Editing a minibinder against CymR

The target is the bacterial HTH-type transcriptional regulator CymR: MPRLSDKSLLAIAAVVDVALHARGMPVAAKALAARHELPPRHLEPVLQALVHAGVLKGVRGPRGGYELARERRRITVAEVVRVVEAESDEALDSFPPIVRDIVQPAVAEAERAFEAALDAVTVEDLCRSAAQNTLRKGLPEGIDFTI

The starting design is an 83-residue minibinder: DDDDDDDDDDDDDDDFIRAIFDLIQIAKEAQAFIKWIMQLAKNNGDGNGDDRKKFKKAYKEAKKAADNLIKALIDIIKRRRRS

Modelled complex:
């Protein structure tokens, strides 16, 4: 089930930031971390996961950093969330078998609907709304990049 | 009385109910996350009519699925309380 998590919000914020700021030059991880008041050590694993999945690409050198590996209109929120959720434990698998068997059809239906909804939104959609600032300021309670 | 080895079932009942509440919370958080993403996508100022309709439809379907899941989970708790 796609869930609101620190990793998911960080991944979305990072991809949107790169899409907005990598205009002719890659975005350095330090610059990204500074804009969002993030500890760099929390940011690096997320950036590497996004590179491994082909959402971002790394550029080496003194003017290196990150840029989008694909056009922002072709990257969906669903696929960004999927990158970081693939590294998470499945909450449903930890439940007693009776709970899992009873609720699995409703959970599966909800998961399909959640993924479809997130797949309807692209990185370009978020860039047009200046969502970078809203993602940082309007995050639900319990999502604090200073952790 | 003393032959009732269902004492482990009491611990399983607590785990069962806790797991159901955890799923309800997860569903609510996912619904809130989708709502927030849709609101961000809509705030572009001059809204493309097709994009606004697309985002509204996607959120409505996701909200319905989340509400159905939460209702099903609550019904499971209610049936267990009657046992």
């Amino acid at each position: 089930m796609p869930r609101l998590s620190d990793k998911s919000l960080l991944a979305i914020a990072a991809v949107v930031d790169v899409a907005l700021h990598a205009r002719g030059m890659p975005v350095a991880a330090k610059a990204l971390a500074a804009r969002h008041e993030l500890p760099p050590r929390h940011l690096e694993p997320v950036l590497q996961a996004l590179v491994h999945a082909g959402v971002l690409k790394g550029v080496r050198g003194p003017r290196g950093g990150y840029e989008l590996a694909r056009e922002r209109r072709r990257i969906t929120v669903a696929e960004v969330v999927r990158v970081v959720e693939a590294e998470s434990d499945e909450a449903l698998d930890s439940f007693p078998p009776i709970v899992r068997d009873i609720v699995q059809p409703a959970v599966a239906e909800a998961e399909r609907a959640f993924e479809a909804a997130l797949d309807a939104v692209t990185v370009e959609d978020l860039c047009r709304s200046a969502a970078q600032n809203t993602l940082r300021k309007g995050l639900p309670e319990g999502i604090d990049f200073t952790i | 009385d003393d032959d009732d080895d269902d004492d482990d079932d009491d611990d399983d009942d607590d785990d069962f109910i806790r797991a159901i509440f955890d799923l309800i919370q997860i569903a609510k958080e996912a619904q809130a996350f989708i709502k927030w993403i849709m609101q961000l996508a809509k705030n572009n100022g001059d809204g493309n009519g097709d994009d606004r309709k697309k985002f509204k439809k996607a959120y409505k379907e996701a909200k319905k699925a989340a509400d159905n899941l939460i209702k099903a989970l609550i019904d499971i708790i209610k049936r267990r309380r009657r046992s």

The site on CymR is mostly helical. It includes a hydrophobic patch around L4, L9, I12 and V81, a long helical face from V103 through F114 to L118, and a loop carrying F95 and P96. The target's first residues, M1, P2 and R3, also take part, as does a polar stretch around D125, R128 and S129. The binder lays two helices across this surface, joined by a loop.

All the structures and binding outcomes here are computed rather than measured. Each variant is made from the best design so far, called the parent, and compared with it. Edits are always to the binder.

1. Problem: Is predicted binding increased, decreased or unchanged by N44I? Solution: Greatly decreased. In the parent, N44 sits in the binder's loop against target R128. With isoleucine there, the binder cannot be placed on the target with confidence, so there are no new contacts to read. A branched hydrophobic side chain may be a poor match for this loop and its polar surroundings. The starting design remains the parent.

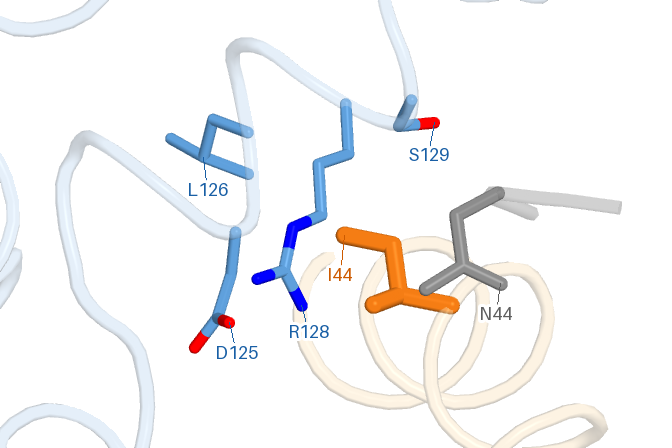
N44I near target D125, R128 and S129, with the old side chain in gray, the new one in orange and target residues in blue. The close-ups each come from a single predicted structure, whose polar contacts are dashed; some don't hold up in repeat predictions, and the text doesn't count them.

2. Problem: What's the likely effect of I26Q? Solution: A predicted gain in binding. On the binder's first helix, I26 rests against target M1 and R3, whereas glutamine only grazes M1. Further along, binder F33 picks up target R3 and binder W36 picks up target L4, so the benefit may come from how the rest of the helix settles. This variant becomes the parent.

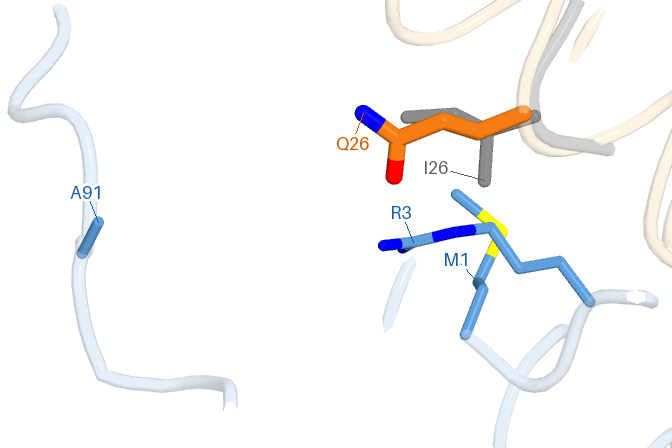
I26Q with target M1, R3 and A91.

3. Problem: Is a variant with A27I and N44S likely to gain or lose affinity? Solution: It is predicted to lose a great deal. Binder A27 only brushes target M1 and F114, while isoleucine presses against M1. Serine keeps the contacts that N44 makes with target R128 and S129, and binder D46 gains a salt bridge to that same arginine. These contacts don't explain the loss, and neither edit is kept.

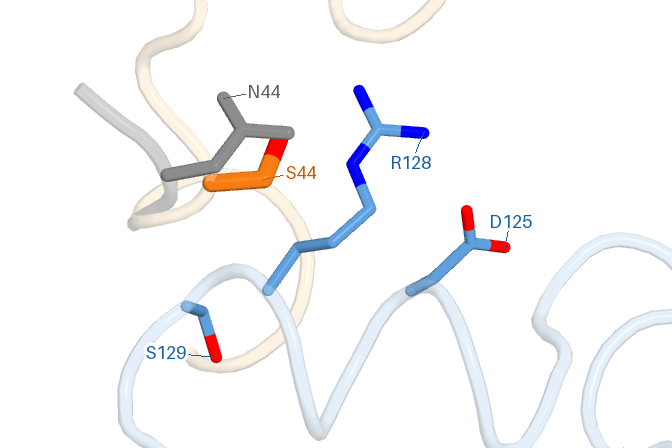
N44S beside target D125, R128 and S129.

4. Problem: Could A30K and I34V give the binder a tighter hold? Solution: Yes, the modelled hold is tighter. Binder A30, midway along the first helix, touches target F114. The longer lysine keeps that contact, reaches target M1 and L4, and hydrogen-bonds to the backbone of target P2. Valine at 34 keeps target L118 but gives up F114 and A117. Elsewhere, binder D22 gains a salt bridge to target R3. Lysine's reach plausibly helps, though the edits are not tested apart. Both pass into the new parent.

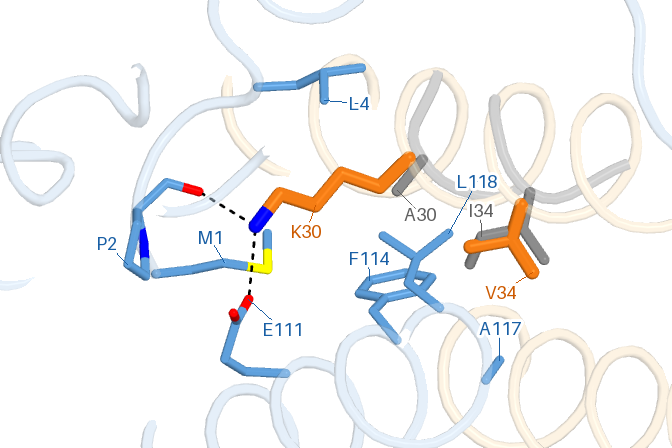
A30K and I34V among target M1, P2, L4, F114, A117 and L118.

5. Problem: Do Q26L and L69I leave predicted binding increased, decreased or unchanged? Solution: Sharply decreased. In the parent, Q26 meets target R3, and L69 on the second helix lies against target A106 and V107. The variant yields no reliable bound structure. Isoleucine branches closer to the backbone than leucine and may fit poorly at 69, but either edit could be responsible. The parent stands.

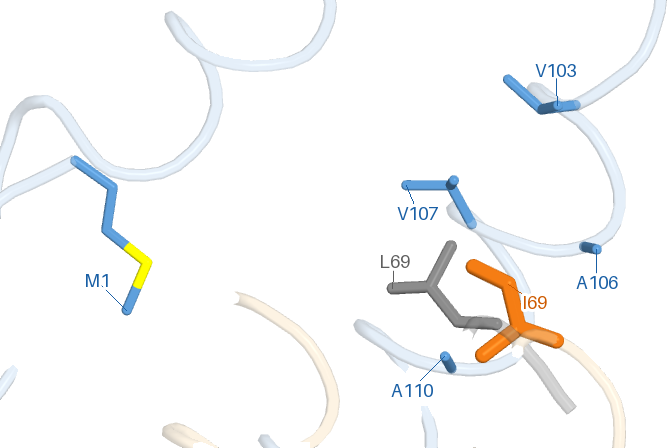
L69I with target M1, V103, A106, V107 and A110.

6. Problem: What effect should we expect from Q26L with E29Y? Solution: A large predicted loss in binding. Binder E29 scarcely reaches target L4, while tyrosine contacts target L4, S5 and I147 and hydrogen-bonds to the S5 backbone. Leucine at 26, however, trades target R3 for a faint touch of L4. Binder D22 loses its salt bridge, and binder K30 loses target M1. Loosening the grip on the target's first residues may outweigh what tyrosine adds. Both edits are dropped.

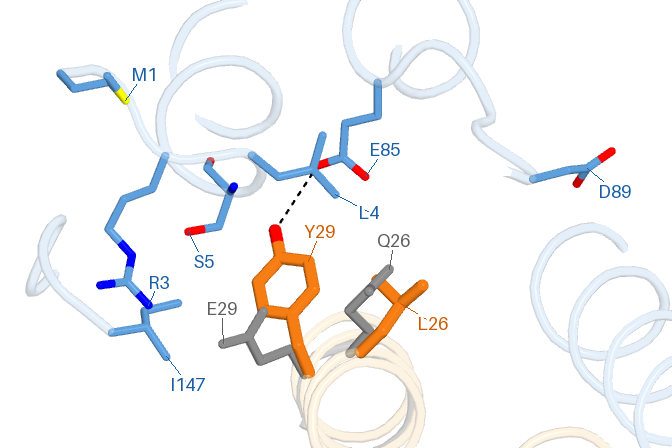
E29Y and Q26L near target M1, R3, L4, S5 and I147.

7. Problem: Is affinity likely to rise or fall with K30Y and W36L? Solution: It is expected to fall. Tyrosine preserves the hydrogen bond to target P2 and the contacts with L4 and F114, but misses M1. Binder W36 leans on target T134 and L135, whereas the smaller leucine just skims target L9. Either loss of packing could matter, and the parent is unchanged.

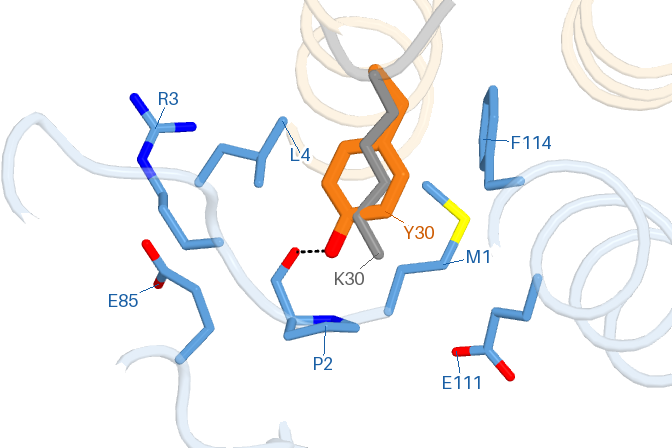
K30Y with target M1, P2, L4 and F114.

8. Problem: Could Q26E tighten the binder's hold? Solution: No, the predicted hold is much looser. Glutamine lies against target R3, but glutamate, instead of pairing with that arginine, ends up near the negatively charged target E111. Binder D22 also loses target R3, and binder K30 loses target M1. Since glutamine and glutamate are similar in shape, charge repulsion is a reasonable explanation. The parent keeps Q26.

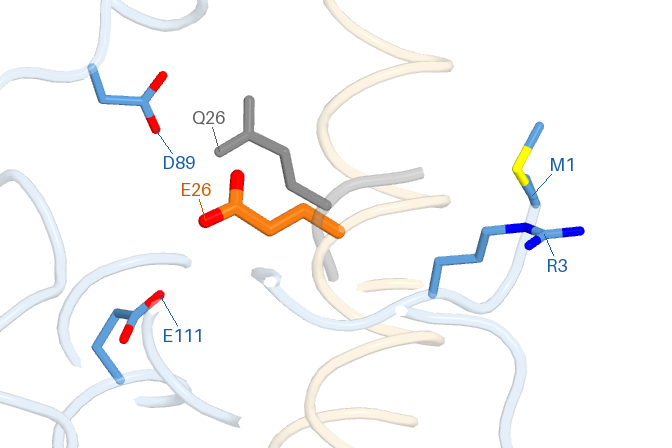
Q26E among target M1, R3, D89 and E111.

9. Problem: Would you class predicted binding with A32T and K63R as increased, decreased or unchanged? Solution: Decreased. Neither position, one on each binder helix, touches the target consistently before or after editing, so the contacts offer no explanation. Threonine favors helices less than alanine does, which might contribute. Neither edit is carried forward.

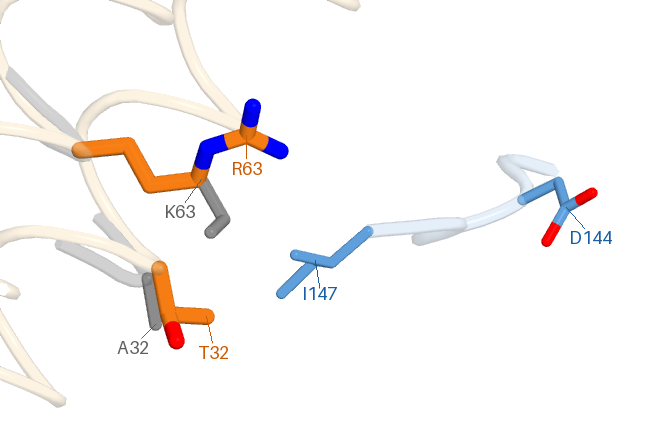
A32T and K63R, shown with target D144 and I147.

10. Problem: What's the likely effect of K30I with Q31L? Solution: No real change in predicted binding. Isoleucine gives up lysine's backbone hydrogen bond but nestles against target M1, P2, L4 and F114. Leucine at 31 turns a glancing contact with target F114 into a fuller one, while binder D22 loses its salt bridge. Added hydrophobic packing may offset the lost polar interactions. The parent stays.

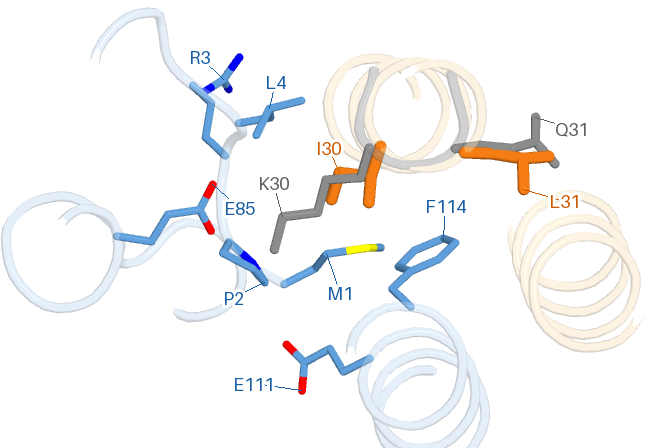
K30I and Q31L beside target M1, P2, L4 and F114.

11. Problem: Is the variant with F16Y and Q26I likely to gain or lose affinity? Solution: It is predicted to gain. Tyrosine, early in the first helix, covers target F95, P96 and V99 just as phenylalanine does. Isoleucine returns to 26, keeping target R3 and adding M1. Binder E29 replaces D22 as the salt-bridge partner of target R3, and binder V34 gains target A117. Glutamine beats isoleucine in variant 2, so the preference at 26 may depend on its neighbors, or tyrosine may supply the gain. Both edits enter the new parent.

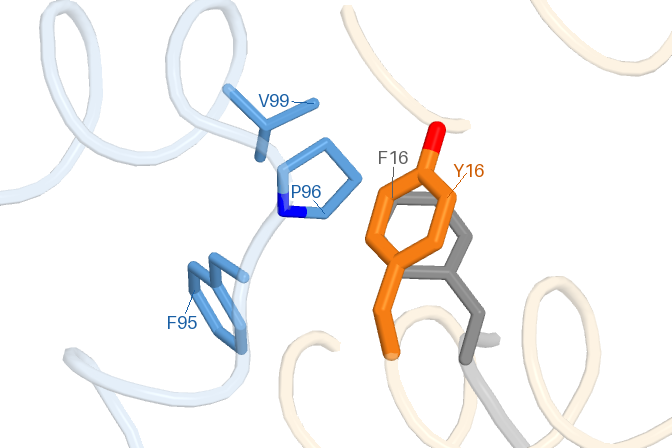
F16Y with target F95, P96 and V99.

12. Problem: Could A19Y and N44D make the hold tighter? Solution: No, the modelled hold stays similar. Position 19 meets target F95 as either alanine or tyrosine, so the extra bulk finds no new partner. Aspartate at 44 loses asparagine's hydrogen bond to target S129 and makes no lasting contact, while binder L23 gains target V107. The parent is retained.

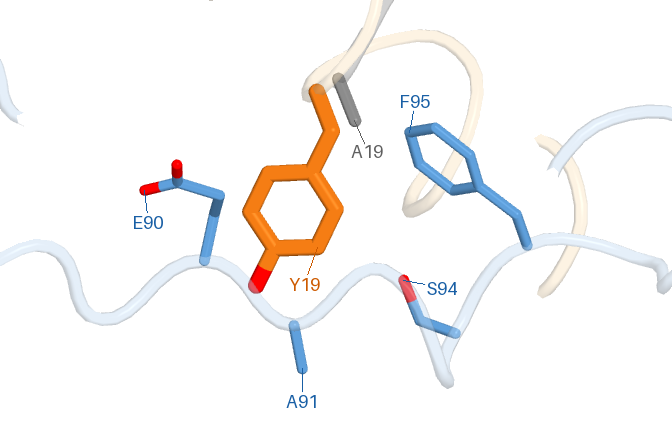
A19Y near target E90, A91, S94 and F95.

13. Problem: With N44D alone, is predicted binding increased, decreased or unchanged? Solution: Essentially unchanged. Here aspartate stays against target S129 but lacks asparagine's hydrogen bond, suggesting that the bond is dispensable. Set beside N44I, this hints that the loop prefers a polar side chain shaped like asparagine. The parent keeps N44.

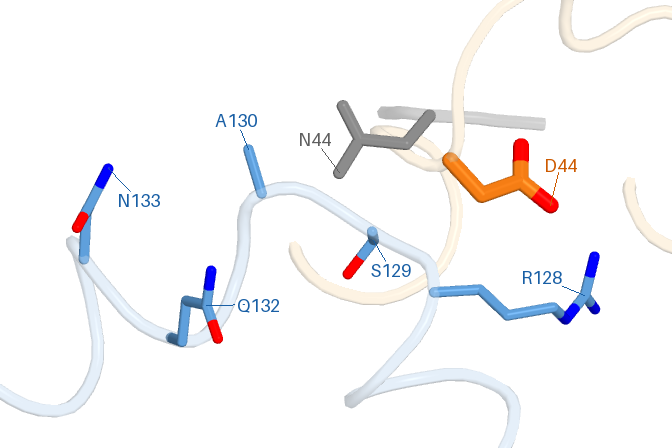
N44D beside target R128, S129 and A130.

14. Problem: What is F33N likely to do? Solution: Cause a large loss in predicted binding. Binder F33 sits among target L4, L9, I12, V81 and L118, and asparagine retains only L4. Nearby binder residues V34, W36 and I37 lose contacts too. A small polar side chain probably leaves this hydrophobic pocket unfilled and unsettles the surrounding helix. The edit is discarded.

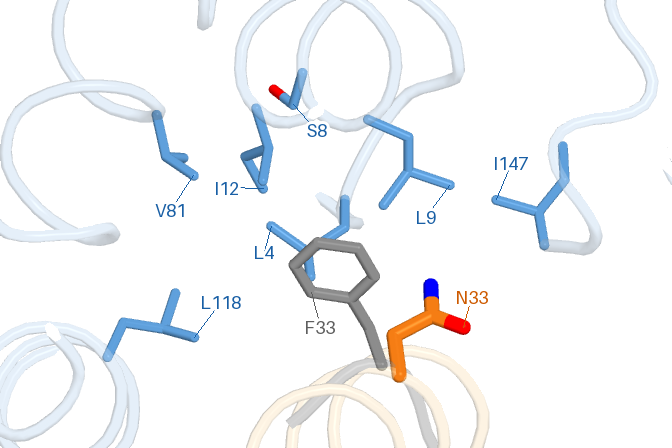
F33N among target L4, L9, I12, V81 and L118.

15. Problem: Is a variant carrying Y16F and F33W likely to gain or lose affinity? Solution: It is expected to lose heavily. Tryptophan keeps target L4, L9 and I12, but exchanges V81 and L118 for S8, I143 and F145, as though too large to sit where phenylalanine does. Phenylalanine at 16 keeps target P96 and V99 but loses F95, so the blame may be shared. The parent stands.

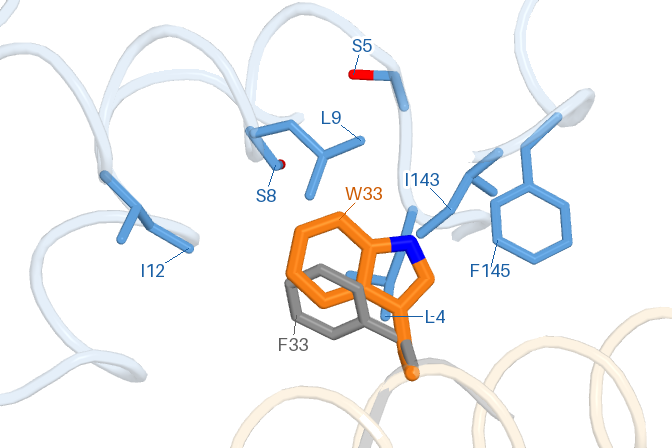
F33W with target L4, S8, L9, I12, I143 and F145.

16. Problem: Could E29R and K30E give a tighter hold on CymR? Solution: No, the computed hold is far looser. Arginine at 29 forfeits the salt bridge to target R3, instead hydrogen-bonding to the backbone of target L4 and touching F145. Glutamate at 30 keeps target F114 but loses M1 and the hydrogen bond to P2, which its charged side chain cannot donate. The reversed charges seem poorly matched to the start of the target chain, and neither edit is kept.

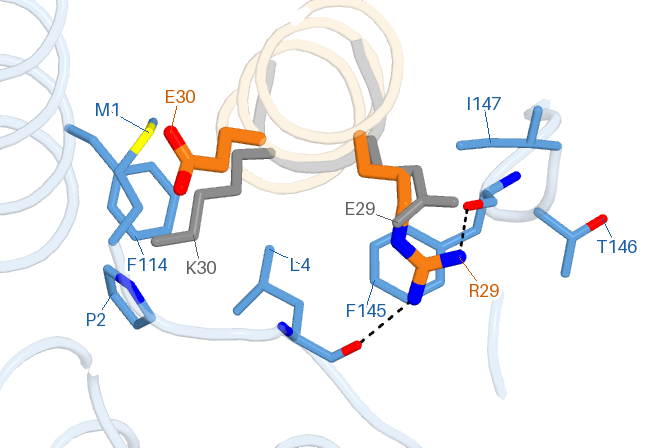
K30E and E29R near target M1, P2, L4, F114 and F145.

The best design is variant 11, which differs from the start by F16Y, A30K and I34V and is predicted, with a confident interface, to bind far better: DDDDDDDDDDDDDDDYIRAIFDLIQIAKEKQAFVKWIMQLAKNNGDGNGDDRKKFKKAYKEAKKAADNLIKALIDIIKRRRRS

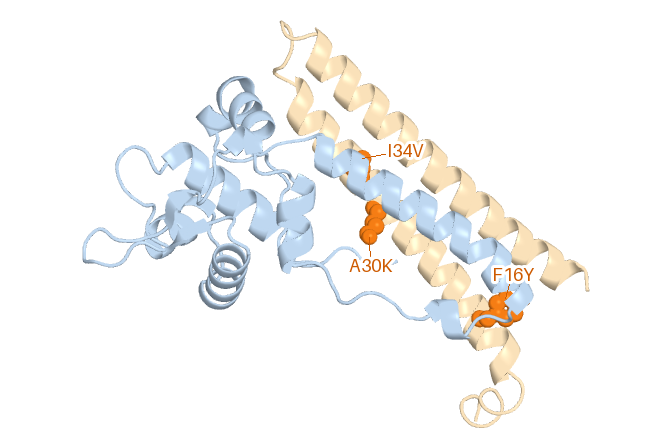
The final complex, with the target in pale blue, the binder in pale orange and side chains that differ from the start as orange spheres.

So what does CymR want from a binder? The predictions favor phenylalanine at binder position 33, filling the target pocket of L4, L9, I12, V81 and L118. Nearby, binder V34, I37 and M38 cover the target's surface around A117, L118 and V121. An aromatic ring at 16, tyrosine in the best design, lies over target F95, P96 and V99. On the second helix, binder F55, L69, L73 and I76 extend the hydrophobic face, though none is tested alone.

At the target's first residues, the favored combination is isoleucine at binder 26, glutamate at 29 to pair with target R3, and lysine at 30 to reach target M1, F114 and the P2 backbone. Glutamine at 26, or isoleucine at 30 with leucine at 31, also serves in earlier backgrounds. In the loop, position 44 accepts asparagine or aspartate.

The predictions argue most directly against asparagine at 33, glutamate at 26 and isoleucine at 44. From paired edits, and so with less certainty, they also disfavor tryptophan at 33, leucine at 26 and reversed charges at 29 and 30.